The target is a RidA family protein from Bacteroidota.

Target sequence: MKNQFLIVLSFIILSSCAGNIDQNAAAGIEEQEEYIIRYDRPDASILRGVYIPKGKEYFYTSGIVAPVIDENAVAGTYERYGNTYEQSIGTLERIKETIAEAGFKMEDVIFLRVYLAPDKNGKVDWNAWFNAYGQYFNNAENPSKVARSTIAVHALANPELLIEIEAVAAK

Starting minibinder sequence: MLIIIITFAVDPDDVDLELLEEAHEEAEEIMEDFLDENFPGYDKDDYSLQLTIVDDDDDDDDDVALVRFTYTFDN

The predicted pose of the binder on its target:
Amino acid sequence: MKNQFLIVLSFIILSSCAGNIDQNAAAGIEEQEEYIIRYDRPDASILRGVYIPKGKEYFYTSGIVAPVIDENAVAGTYERYGNTYEQSIGTLERIKETIAEAGFKMEDVIFLRVYLAPDKNGKVDWNAWFNAYGQYFNNAENPSKVARSTIAVHALANPELLIEIEAVAAK
Amino acid sequence: MLIIIITFAVDPDDVDLELLEEAHEEAEEIMEDFLDENFPGYDKDDYSLQLTIVDDDDDDDDDVALVRFTYTFDN
């Protein structure tokens, strides 16, 4: 974590530069590529939405789950994959690796759909997931937020898996 | 890693593609000048850019919209 700089410059611009009237005949020339636009909510950790114009590239993951962290743990003891936080981190790292195969970075992620299941104590650990999210998004190293849904489910296909995440990246 | 964030406050009613393109051109100039002056080891052509619009929820119509350009440089 060395040599990281976060610099904020702010400007006020009057936006009505009405000098474009003569370009009516060139309207097709102005039809350009537009931007991916994140519609933010400053008091929230997630976006209101994301606009993606025509012509961008997308990567959709399948639902990704956590890797094994203890190969020697006995199946059914809830030890092979870690707790909800450890699984959240492992799942996000696998998403990062998966999208990198097609040249996407975590900054390119625009949407997460997240499914949480009860842990070995029968509780859904929402805060563990929210804390893991904050390690990858909406922080000084990656200020981007994403559009996101997080819901609780009765169980994932393997009961020891406590989180599953579908991600969409665009650039 | 260097992150440069340049934010413009504009009239929300004026936000359209033409304004975004004009603001983007200004942001690029500001970013490049700042980078050349303060961080010459970074390649000013090798960054990712994200555009964010922060629209204040308002209880009235005379708000500003914030148009934010986030430049991320890896070293």

All structures and binding effects described here were predicted by computation, not measured.

## Trial 1

I5V, E21M and H24I together were predicted to bind far worse than the starting design, which remained the parent. Binder I5 had paired with the target strand at L9 and touched V8, while helix residues E21 and H24 had rested against target Y35. Isoleucine cannot make H24's hydrogen bond to that tyrosine, a possible cost, but the variant could not be docked reliably.

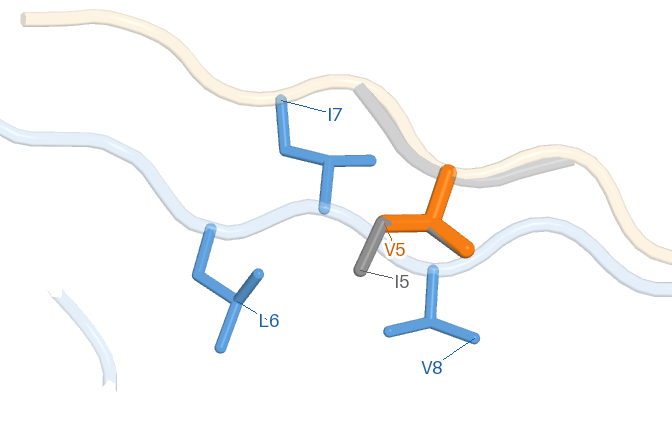
I5V, overlaid on the parent's pose, near target L6, I7 and V8, with the old side chain gray, the new orange and target residues blue. Only one of the repeated predictions is pictured each time, with dashes for its possible hydrogen bonds; the text counts only contacts that most of the models share.

## Trial 2

With M1S, L17E, H24R and Q50H, predicted binding was much worse, and the placement uncertain. Binder Q50 had hydrogen-bonded to target R38, S144 and the E107 backbone, an arrangement histidine might not reproduce. The other changes altered side chains lying against target E141 and Y35.

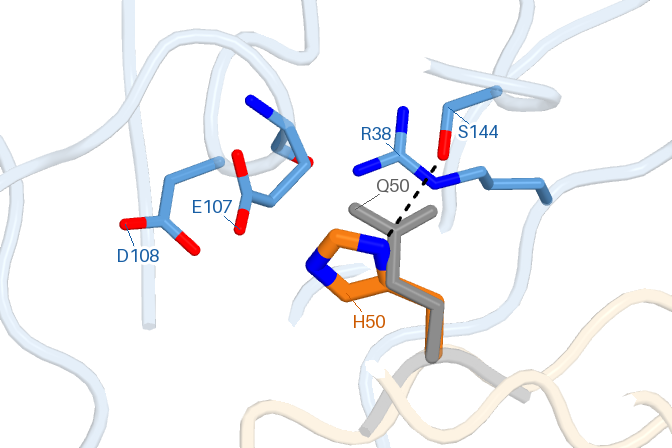
Q50H near target R38, E107 and S144.

## Trial 3

The variant carrying I4G, F8M, L20F and T72V was predicted to bind far worse. Binder F8 had covered target I13, and L20 had met target Y35. No dependable pose emerged, though flexible glycine may have weakened the binder's first strand, which paired with the target.

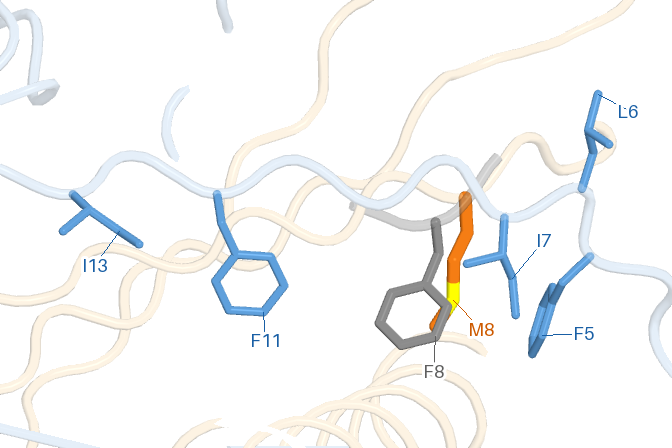
F8M with target F11 and I13.

## Trial 4

I5L, F39L and T52R also gave far worse predicted binding, without a trustworthy pose. Binder F39 had contacted target I7, and T52 had sat against target R38 and D40. Arginine there might have been crowded or repelled by R38, despite the acidic D40.

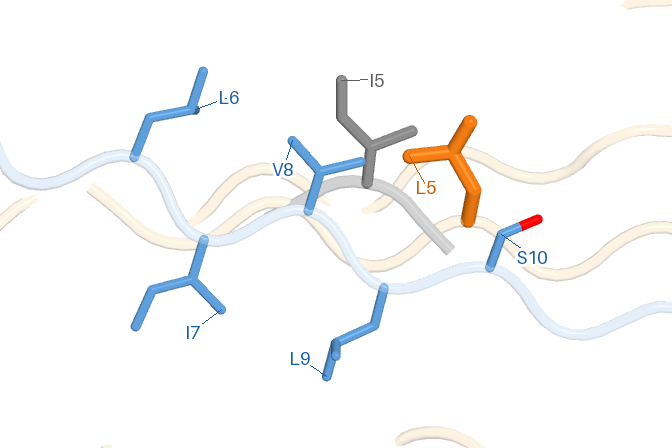
I5L beside target residues L6 to S10.

## Trial 5

L2M with L20F was predicted to bind worse. Binder M2 kept the contact with target I7 and added F5, while F20 kept target Y35 and added I37. These extra hydrophobic contacts did not explain the decline.

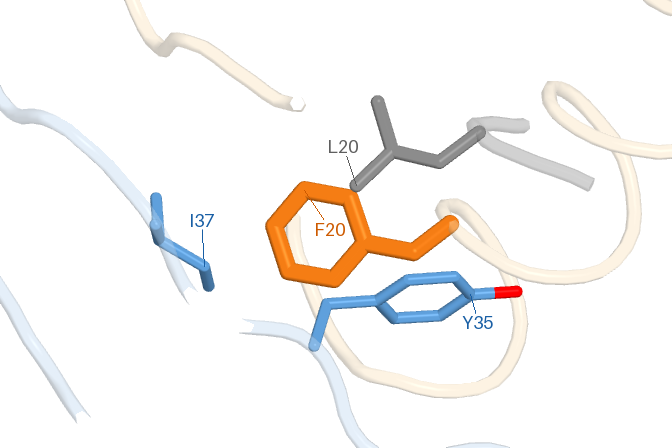
L20F beside target Y35 and I37.

## Trial 6

Combining I6M, T7Y, V10Y and H24L made the predicted binding much worse. Binder T7 had made a backbone hydrogen bond with target F11. Tyrosine has the same backbone groups, so its bulk, or the loss of H24's bond to target Y35, was a possible cause, but the complex was too uncertain to tell.

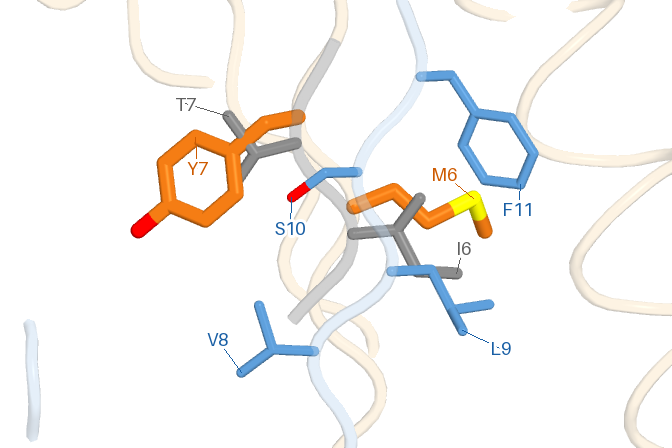
T7Y and I6M near target V8 to F11.

## Trial 7

I6V, V10W, D14T and E26V yielded a design predicted to bind worse. Binder I6, V10 and E26 had only grazed target F11, S15 and I13, respectively, and D14 had no steady partner. With the new pose unresolved, the contacts offered no explanation.

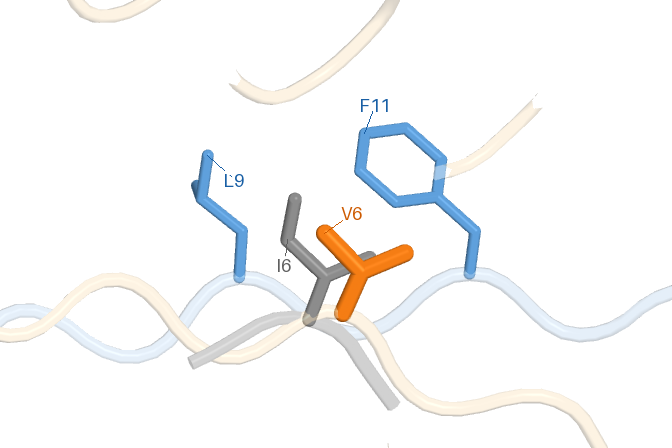
I6V near target L9 and F11.

## Trial 8

F34A with D55L was predicted to bind about as well as the parent and was not kept. Shrinking binder F34 left only faint contact with target L9 and F11. In the second strand, L55 gained contact with target Y39 and a backbone hydrogen bond to D40, so loss and gain may have cancelled.

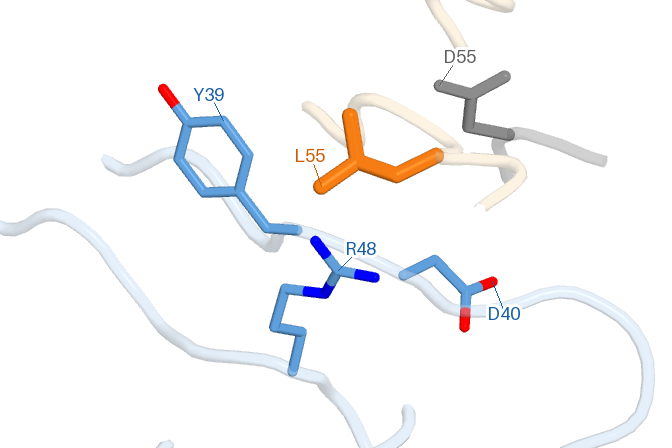
D55L with target Y39, D40 and R48.

## Trial 9

For L17F with F39L, the prediction was far worse binding. The changes enlarged a binder side chain next to target Y35 and removed an aromatic ring next to target I7. F39L had also featured in trial 4, which cast suspicion on it, but neither variant isolated it or docked convincingly.

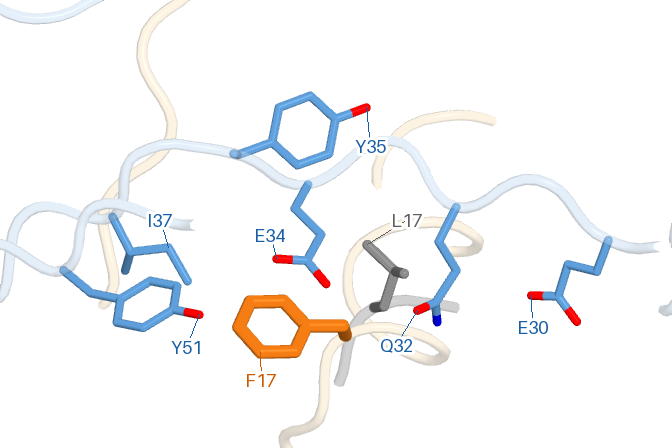
L17F near target Q32, Y35 and I37.

## Trial 10

L17A with E22P was predicted to bind far worse, with no settled pose. Binder L17 had touched target Y35, whereas E22 had no regular partner. Proline lacks the backbone NH needed within a helix, so it may have distorted the binder itself.

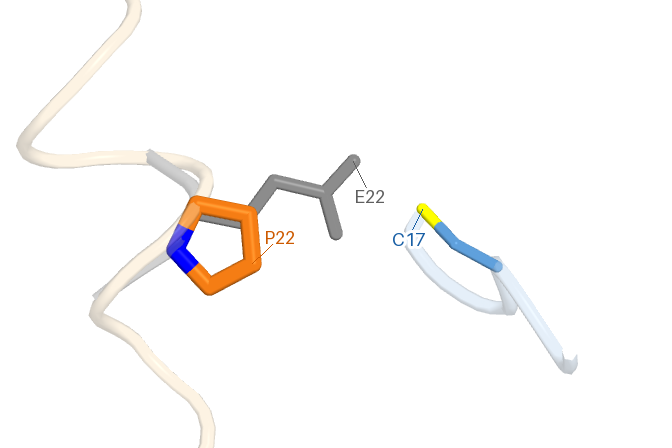
E22P, overlaid on the parent's pose, near target C17.

## Trial 11

A9V, H24W and L51Y produced much worse predicted binding and an unreliable pose. Binder A9 and L51 had formed backbone hydrogen bonds with target I13 and R38, respectively. Both H24 and L51 had adjoined target Y35, where the larger aromatic replacements may not have fitted.

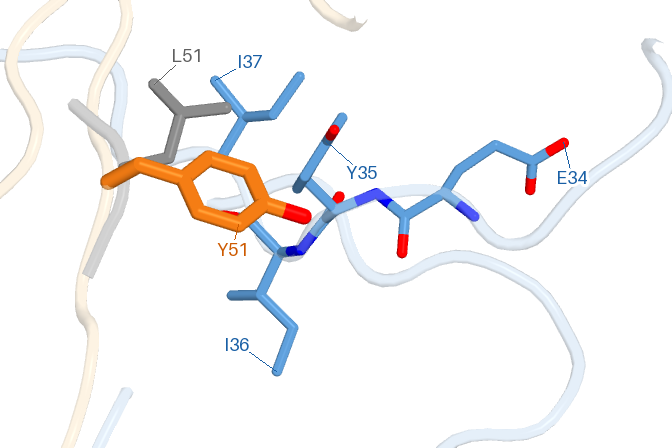
L51Y, overlaid on the parent's pose, near target Y35, I36 and I37.

## Trial 12

M1K with F69W was predicted to bind better and became the parent. Binder M1 had paired with target F5 and leaned against E141. K1 kept that pairing, extended it to target N3, formed a salt bridge with E107 and hydrogen-bonded to the E141 backbone. In the third strand, W69 reached target Y35, which F69 had not steadily touched. Both a positive charge near acidic residues and a larger ring beside tyrosine plausibly helped, though their effects were not separated.

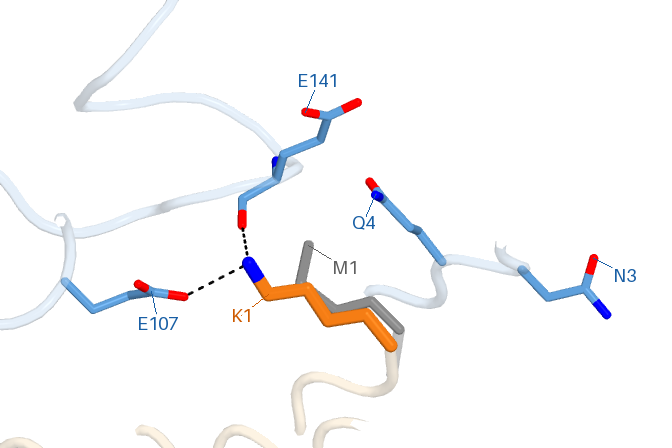
M1K with target N3, E107 and E141.

## Trial 13

I5M, V54I and D55A improved predicted binding again and were carried forward. Binder residue 5 shifted its backbone pairing from target I7 and L9 to L9 and F11, trading contact with L6 and V8 for S10 while keeping P143. I54 lay against target D40 and P42, as valine had. A55 gave up aspartate's salt bridge with target R48 but bonded to the D40 backbone. Leucine had gained that bond in trial 8, suggesting that removing the aspartate let the strands pair further. Elsewhere, binder K1 lost its bond to target N3, and F8 and A9 lost target F11.

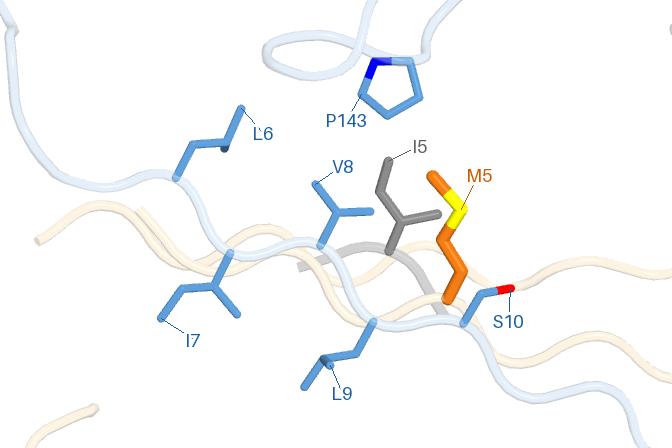
I5M with target L6 to S10 and P143.

## Trial 14

The design with T7I, E18F, L19F and A23P was predicted to bind far worse and could not be placed with confidence. Binder T7 had paired with target F11 and I13, while E18 and L19 had touched target I21 and C17. As in trial 10, a proline inside the helix was a plausible but unproven cause.

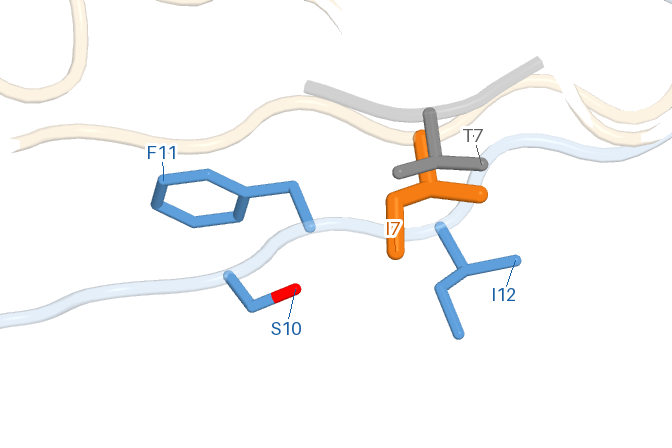
T7I, overlaid on the parent's pose, near target S10, F11 and I12.

## Trial 15

E25D with D57I led to far worse predicted binding. Binder residue 25 had no steady partner in either form, but loop residue D57 had formed a salt bridge with target R48, which isoleucine merely brushed. The pose shifted, pulling binder E21 and H24 off target Y35 and breaking K1's bond to target E141. The lost charge, or aspartate's weaker helix preference at 25, could have been responsible.

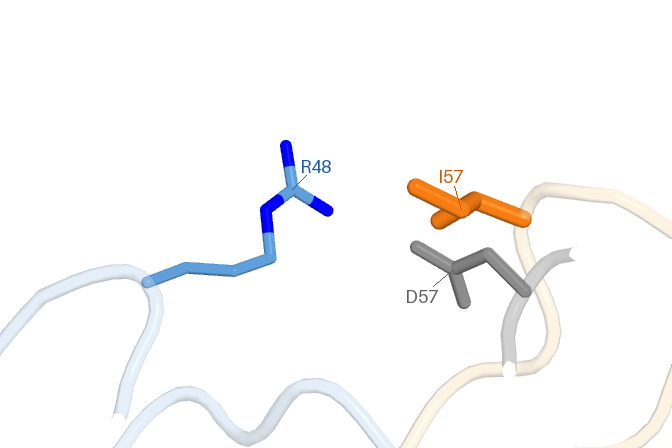
D57I near target R48.

## Trial 16

D16N, L17P, E21R and E28D were together predicted to bind better, giving a new parent. Binder P17 contacted target E31 instead of Y35, and R21 only skimmed both. N16 grazed target I21, and residue 28 still had no steady partner. Binder L19 and I30 gained contacts with target A18 and I13, and D74 no longer sat near the like-charged target E107. Proline is tolerated near a helix's start, and shedding negative charge may have suited this acidic stretch of target, but no change was tested alone.

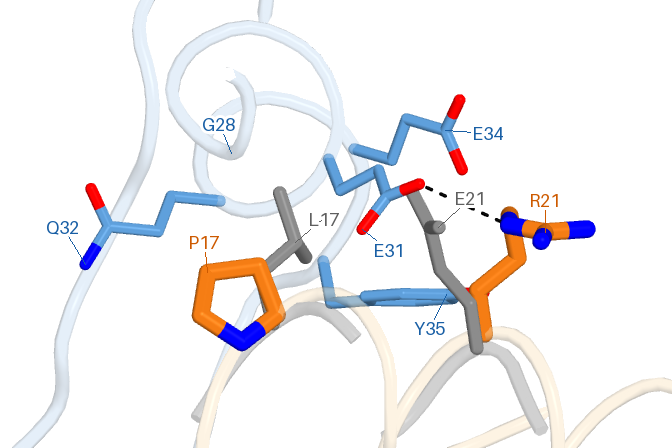
E21R and L17P near target E31, Q32, E34 and Y35.

## Trial 17

K44P with D61G left predicted binding essentially unchanged, and the parent stayed. Both lay in binder loops, without steady target contact before or after.

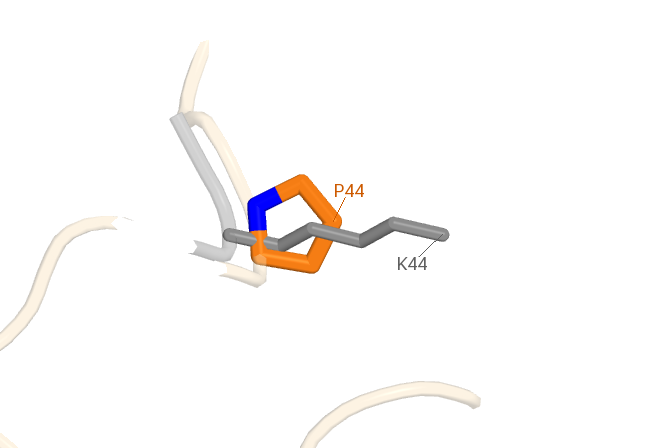
K44P, with no target residue close enough to be drawn.

## The final design

The best design came from trial 16 and retained the changes of trials 12 and 13. It had a confidently modelled interface and was predicted to bind far better than the start.

Final sequence: KLIIMITFAVDPDDVNPELLREAHEEADEIMEDFLDENFPGYDKDDYSLQLTIIADDDDDDDDVALVRWTYTFDN

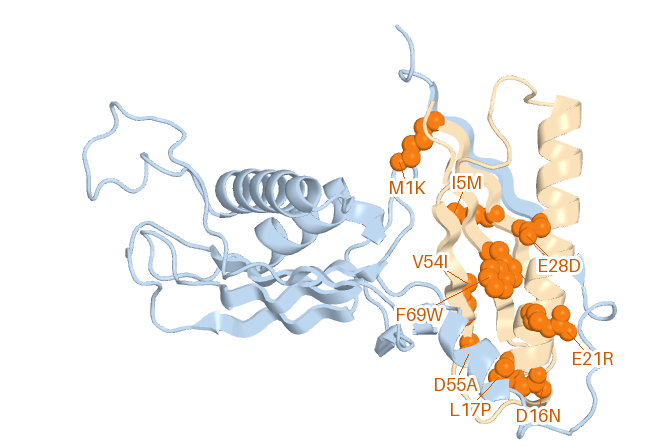
The final complex, with the target pale blue, the binder pale orange and side chains that differ from the start as orange spheres.

## What the target wants

The predictions favored backbone pairing along two stretches: binder residues 1 to 9 with target F5 to S15, and binder 51 to 55 with target R38 to D40. Hydrophobic side chains accompanied this pairing, with binder L2, F34 and F39 covering target I7, L9 and F11, and F8 and I30 covering I13. Target Y35 was best surrounded by binder L20, L51, W69 and a hydrogen-bonding H24.

The favored polar groups were lysine at binder position 1 for target E107, glutamine at 50 for S144 and the E107 backbone, and aspartate at 74 for K105, with an uncharged residue at 55.

The predictions argued against proline within the helix, glycine in the first strand, and replacing binder H24, F39 or D57. Because changes always came in groups, each of these remains an inference.